# Refining a helical minibinder against a bacterial response regulatory domain

The starting design was an 80-residue minibinder that laid its first two helices against a bacterial response regulatory domain-containing protein.

Target: MSKIYTVLLVDDDPDYLFHVAFYLRKAGFEVIAVESQAEAEQVIAKMKPDIAIFDLMMESDDSGFILCYKLKRKYPEVPVILATAVSRETGITFGLSGGQDRDWIRADLYLEKGVRPEQMELEIRKLLKI

Starting design: QEEAIREIQDAIFELVLPLARKYIAKIRRELPGADPSALRILLEKIMIAAHEVFAEAVRHNMSPEEVERKFEEKARKIMQ

Predicted starting complex, target first:
Amino acid sequence: MSKIYTVLLVDDDPDYLFHVAFYLRKAGFEVIAVESQAEAEQVIAKMKPDIAIFDLMMESDDSGFILCYKLKRKYPEVPVILATAVSRETGITFGLSGGQDRDWIRADLYLEKGVRPEQMELEIRKLLKI
Amino acid sequence: QEEAIREIQDAIFELVLPLARKYIAKIRRELPGADPSALRILLEKIMIAAHEVFAEAVRHNMSPEEVERKFEEKARKIMQ
């Protein structure tokens, strides 16, 4: 039987959170879904997720930046996706191709929140190499 | 020593975050009637730029003056 991967999903929009968590759980992931920066920090303090998805901007303009920093500082190997309203065409900077220049301090991917859940699953599987 | 590397990272993080916050506050003050969706995209671009400058600063051990200059450069392009 294959390993069950744990996704830490953080977004202050409860409909988005529910929809994405439902899809990922159906796809075979364990999902820890939380609605705030404070809750996410508590989870990071207690356990290591296999991958994290942080909304870039929640009620605090800098929540995604802070969470990415804190998670990477504690677990540098855990990939981070920052979910953003910015489209890929208007300035999305992907971290690294091929893994050679992987920067353990920054997000591994910026992903537009409007993408379909199937696209989110694909990017998660790429980052986890499964 | 890993502790020393983390201290450098923390110092640069503490340098970049206030710069980003100051710029965001300036934008919100100067564009109070902006469309909420357009404003969110603009502010997210600023925070993405902050993240990029943070990573660049750690990789190249940038001075505080260079960090501020690089961030302002990116921010001006975003505002065009």

Below, target residues are always marked as such, and all others belong to the binder. From helix 1, F13, V16 and L17 covered a helical patch formed by target F65, I66 and Y69, flanked by salt bridges. Helix 2 met the same patch through M47, H51 and F54, and reached target loops on either side.

All structures and binding outcomes here were predicted from computed models, and none was measured. Each trial modified the incumbent, the best design so far, and only improvements were carried forward.

## Trial 1: F13D, F54L, R59L

F13 and F54 both lay against target F65 and Y69, while R59 paired with target D103. With these three substitutions, the predicted interaction was severely undermined. Neither D13 nor L54 kept a steady contact, L59 met target R102, and V16 and L17 lost packing. Uncovering the hydrophobic patch probably hurt, although no substitution was isolated.

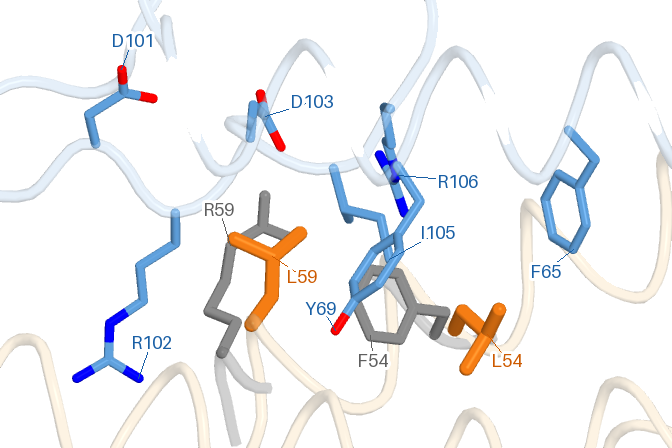
R59L and F54L, with old side chains in gray, new ones in orange, and target residues including F65, Y69 and D103 in blue. These views use one predicted model apiece and draw its polar contacts as dashes; only those that persist from model to model count as bonds in the text.

## Trial 2: E44P

E44, in helix 2, hydrogen-bonded to target T84 and A85 but sat near the negative target D55. Computationally, the E44P binder compared favorably with the incumbent and replaced it. P44 rested on target M57 and V86, and H51 reached target L82. Relief of charge repulsion may have outweighed the lost hydrogen bonds and the loss of R40's salt bridge to target D55.

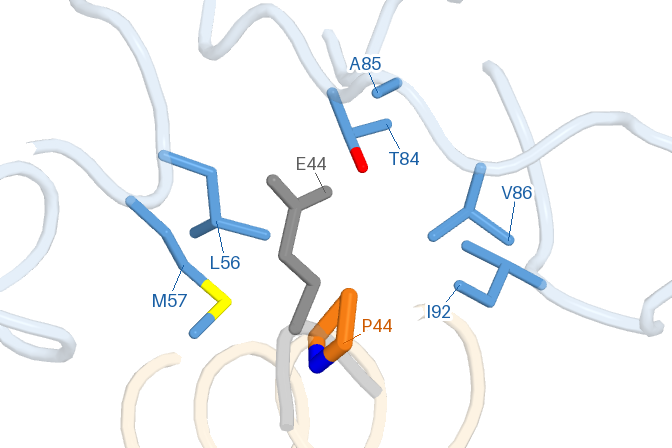
E44P beside target M57, T84, A85 and V86.

## Trial 3: R6L

R6, in helix 1, leaned against the similarly charged target R73. The predicted effect of R6L on binding was neutral, and it was not kept. Leucine preserved the contact without the charge, suggesting that this repulsion cost little.

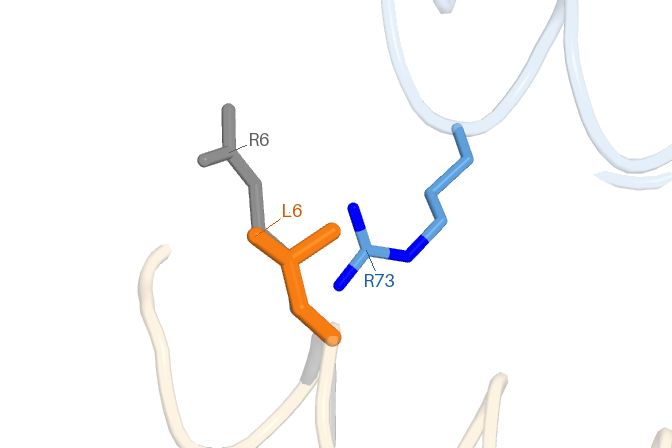
R6L beside target R73.

## Trial 4: I24Q, P44E, A55P

I24 touched target D61, P44 target M57 and V86, and A55 target I105 and R106. The combination amounted to a large predicted loss for binding. Q24 gained a hydrogen bond to the backbone of target D61, E44 again approached target D55, and P55 kept only target R106. Renewed repulsion and a proline distorting helix 2 were both plausible causes.

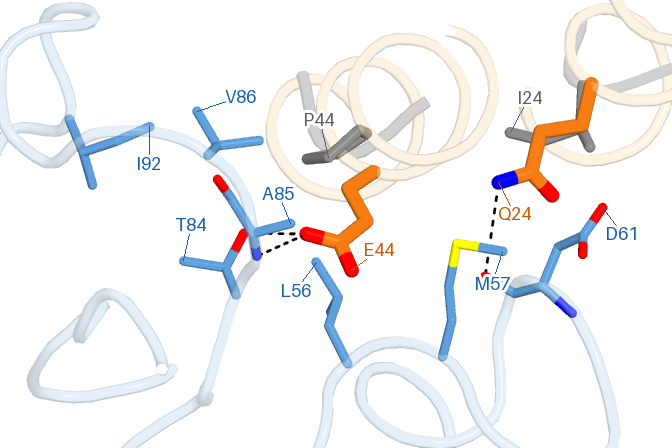
P44E and I24Q near target M57, D61, T84 and A85.

## Trial 5: I41R, H51V

In helix 2, I41 contacted target T90, while H51 nestled among target F65, C68 and L82. Predicted binding moved downward with this pair. R41 found no stable partner, and V51 retained only target F65, perhaps because valine was too short to fill the site.

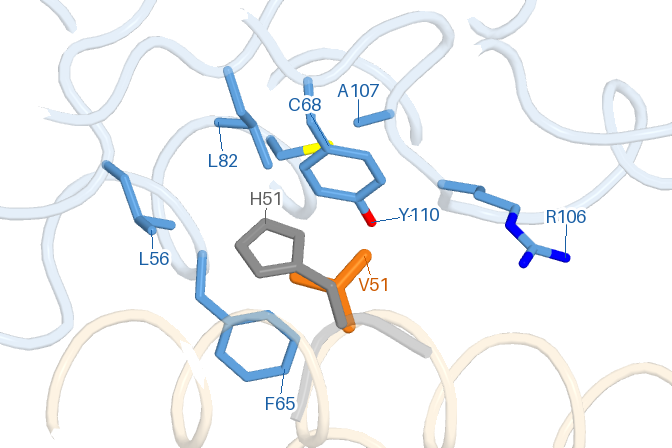
H51V among target F65, C68 and L82.

## Trial 6: L43R

L43, in helix 2, rested on target M57. Due to L43R, the modelled interaction was greatly weakened. Arginine kept that contact and added a salt bridge to target D61, but distant contacts with target D103, W104 and I105 disappeared. Accommodating the longer, charged side chain may have shifted the binder.

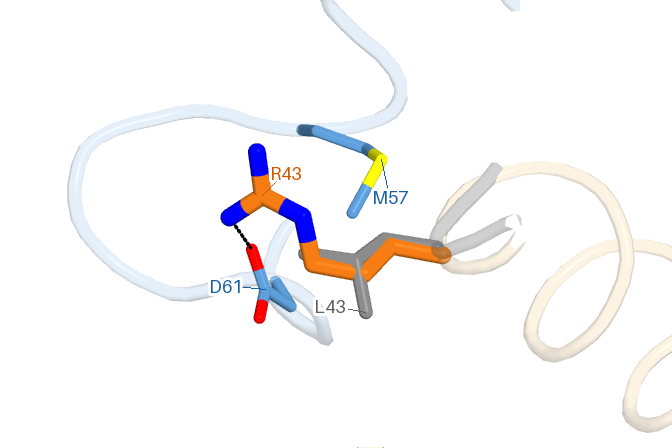
L43R beside target M57 and D61.

## Trial 7: L43R, P44S

L43 and P44 shared target M57, and P44 also touched target V86. In the computation, the double variant bound less favorably than the incumbent. R43 again paired with target D61, S44 lay on target M57, and A55 lost target I105. The penalty was smaller than for L43R alone, suggesting that serine partly compensated.

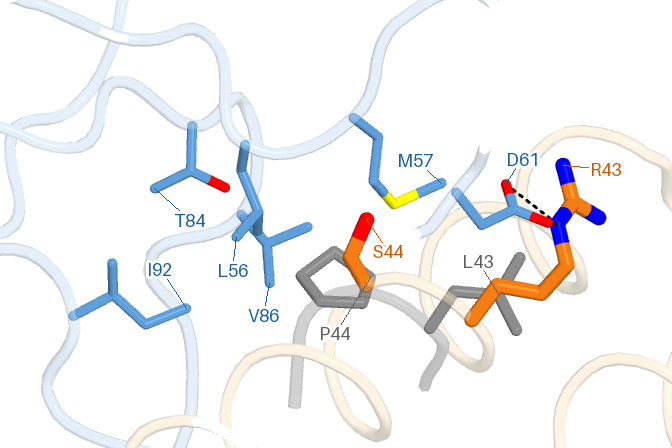
P44S and L43R near target M57, D61 and V86.

## Trial 8: F54M, A55V, R59N

All three original residues touched target I105, with F54 also covering target F65 and Y69, and R59 pairing with target D103. The predicted effect was strongly unfavorable. M54 lost target Y69, V55 only grazed the target loop, and N59 disengaged. This end of helix 2 probably depended on the aromatic ring, the small alanine or the charge, which were not tested separately.

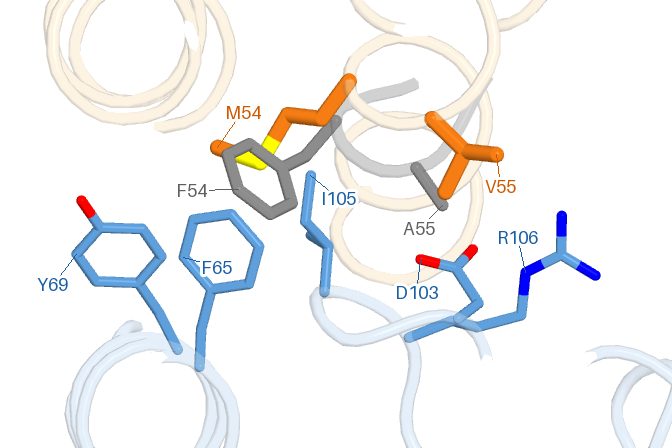
F54M and A55V near target F65, Y69, I105 and R106.

## Trial 9: K45L

K45, in helix 2, lay along target T90 and I92, hydrogen-bonding to the backbone of the former. K45L counted as a large loss for predicted binding. Leucine kept only target I92, which I48 no longer reached. With proline at position 44, the new side chain apparently gained too little packing to repay the lost hydrogen bond.

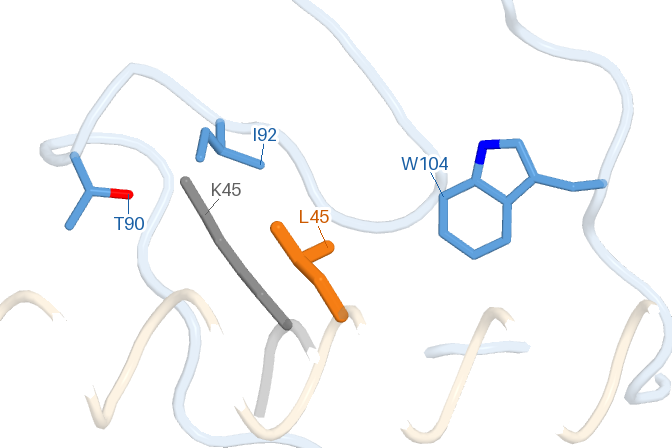
K45L with target T90, I92 and W104.

## Trial 10: R40Y

R40, in helix 2, only brushed target V86 in the incumbent. With R40Y, predicted binding fell sharply. Tyrosine skimmed target A85 and V86, while I5, I41 and I48 lost contacts. The sparse local interactions did not explain so large an effect.

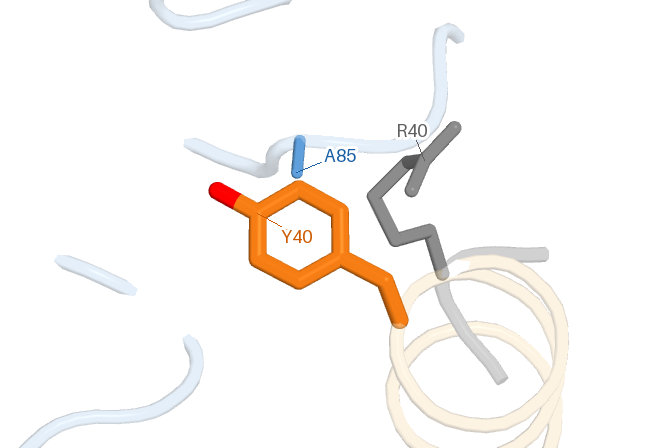
R40Y beside target A85.

## Trial 11: H51F

H51 occupied the site lined by target F65, C68 and L82. Owing to H51F, the predicted interaction was badly undermined. Phenylalanine touched the same residues, but A55 and V58 lost packing against the loop carrying target I105. The larger, nonpolar ring may have kept helix 2 from seating closely.

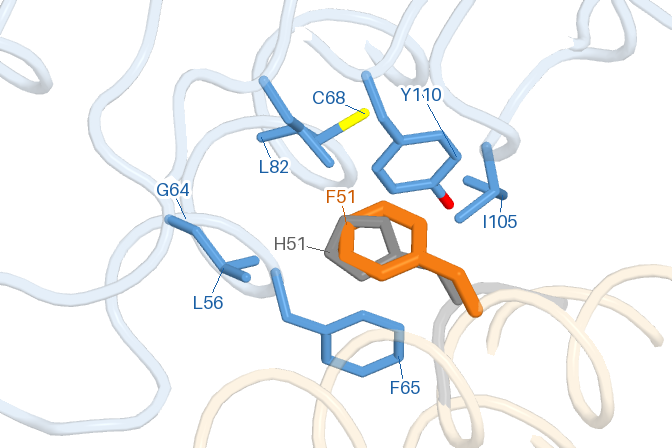
H51F among target F65, C68, L82 and I105.

## Trial 12: P44S, K45L

P44 sat against target M57 and V86, and K45 against target T90 and I92. Computationally, the binder carrying both substitutions bound more favorably and became the incumbent. S44 made only glancing contacts, L45 now reached target V86 as well as I92, and R40 regained a hydrogen bond to the backbone of target M57. Since K45L alone had been harmful, replacing proline probably allowed leucine to settle differently.

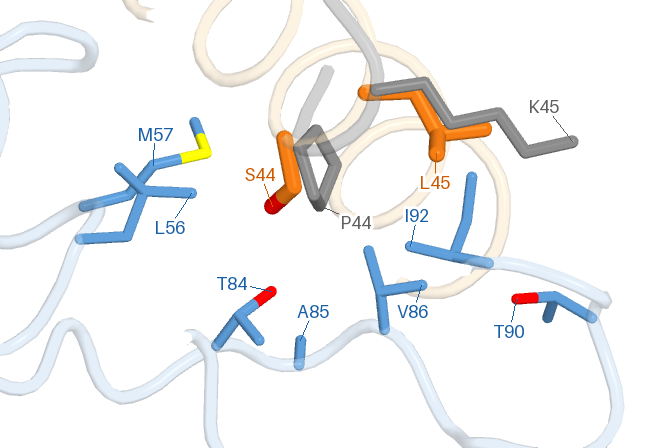
P44S and K45L near target M57, V86, T90 and I92.

## Trial 13: R6L, I41R, H51V

R6 touched target R73, and I41 grazed target A85 and V86. H51 now lay among target F65, C68, R106 and Y110, hydrogen-bonding to the backbone of target A107. The combined effect on predicted binding was unfavorable. L6 scarcely reached target R73, R41 met target T90, and V51 kept only target F65. E52 also lost a salt bridge to target R106. Disruption around position 51 was a likely contributor.

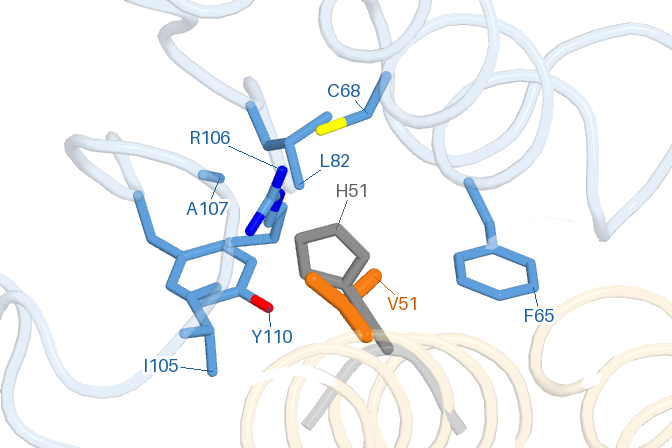
H51V among target F65, R106, A107 and Y110.

## Trial 14: I5R, A49V, K74E

I5, in helix 1, rested on target W104, whereas A49 in helix 2 and K74 in helix 3 had no lasting target contacts. Together the substitutions were a predicted gain for binding, and all were carried forward. R5 stayed on target W104, V49 brushed target F94, and E74 remained unengaged. A cation–π interaction between arginine and tryptophan was conceivable, but the contacts did not reveal which substitution helped.

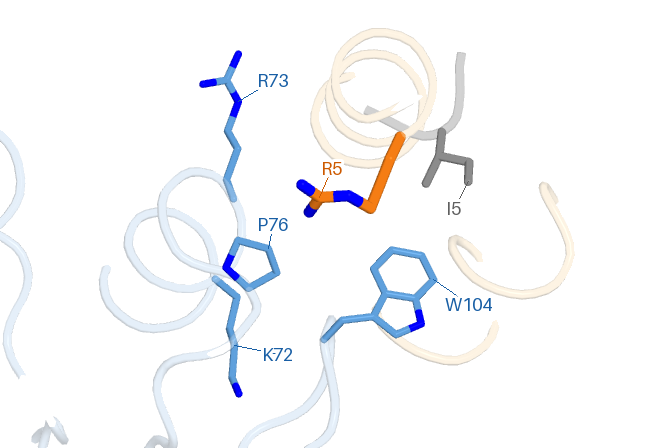
I5R near target K72, R73, P76 and W104.

## Trial 15: D10A, I24M, R40Y

D10 hydrogen-bonded to target Y69 and paired with target R73, I24 touched target D61, and R40 engaged target M57 and A85. Predicted binding declined with these substitutions. M24 and Y40 kept those partners, while A10 barely reached its own. The loss of aspartate's polar interactions was a plausible cause, although R40Y had been harmful alone.

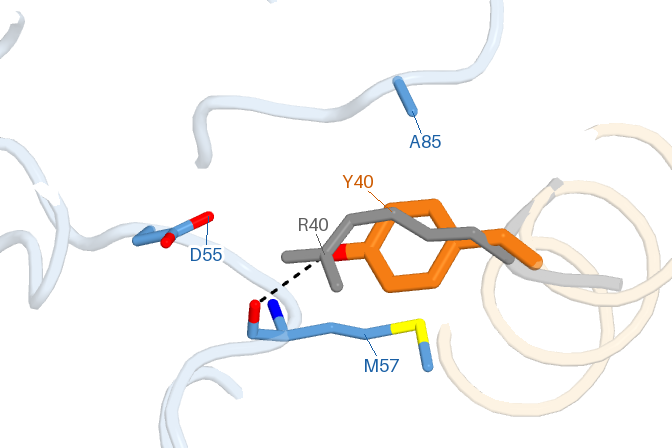
R40Y near target D55, M57 and A85.

## Trial 16: F54P, E74Y

F54 spanned target F65, Y69 and I105, while E74 lay outside the interface. Due to this pair, the modelled interaction was much weaker. P54 touched only target W104, Y74 met target L96, and V16, E52 and A55 lost packing. Proline removed the aromatic ring and probably disturbed the helix too.

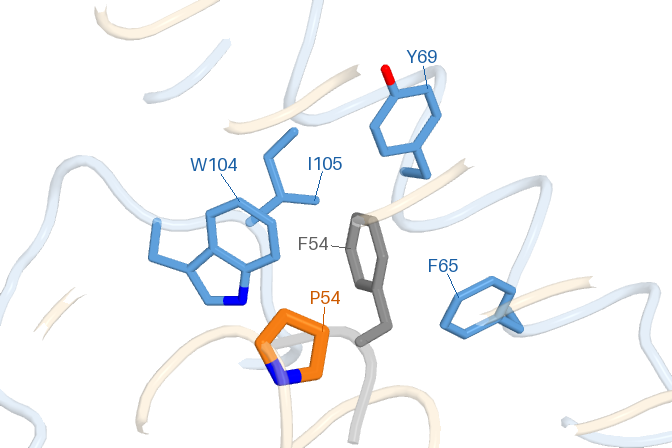
F54P near target F65, Y69, W104 and I105.

## Trial 17: R6L, I24V, H51V

R6 now hydrogen-bonded to the backbone of target R73, I24 touched target D61, and H51 filled its site while bonding to target A107. The variant was computed to bind less favorably than the incumbent. L6 and V24 kept their packing, and V51 touched target F65, L82 and R106, but both hydrogen bonds vanished. Every variant containing H51V had fallen behind, implicating it without isolating it.

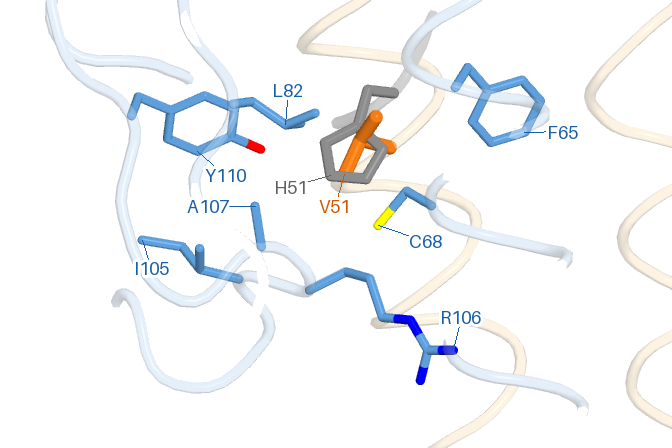
H51V among target F65, L82, R106 and A107.

## The final design and the target's preferences

The best design came from trial 14 and differed from the start by I5R, E44S, K45L, A49V and K74E. It was predicted to bind far better than the starting design, with a confidently modelled interface.

Final design: QEEARREIQDAIFELVLPLARKYIAKIRRELPGADPSALRILLSLIMIVAHEVFAEAVRHNMSPEEVERKFEEEARKIMQ

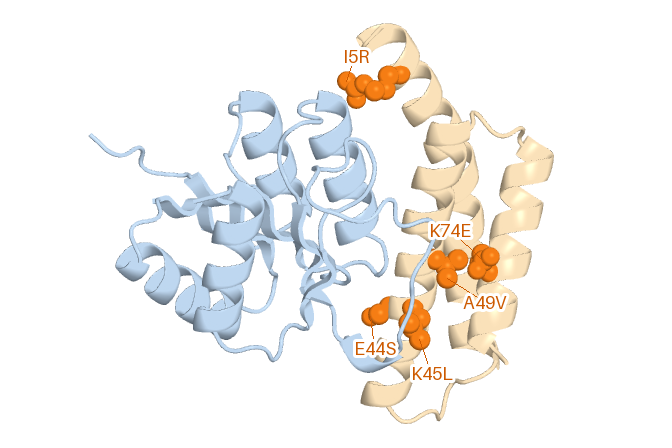
The final complex, with the target in pale blue, the binder in pale orange, and side chains differing from the start as orange spheres.

The predictions favored a hydrophobic cover over target F65, I66 and Y69, built from aromatic F13 and F54 with V16, L17 and M47. At position 51 they favored histidine, whose compact ring could both pack and hydrogen-bond. Along the target loops, they favored nonpolar L43, and leucine at 45 when paired with a small, uncharged serine at 44, with I48 packing nearby. At the rim, the best model placed R5 on target W104 and retained salt bridges from D10, R21, R28 and R59.

The predictions disfavored an acid at 44, arginine at 43, tyrosine at 40 and phenylalanine at 51. They also disfavored combinations that shortened residue 51, removed the aromatic rings, or put proline at 54 or 55. Overall, they favored keeping both helices seated along their length over gaining an isolated polar contact.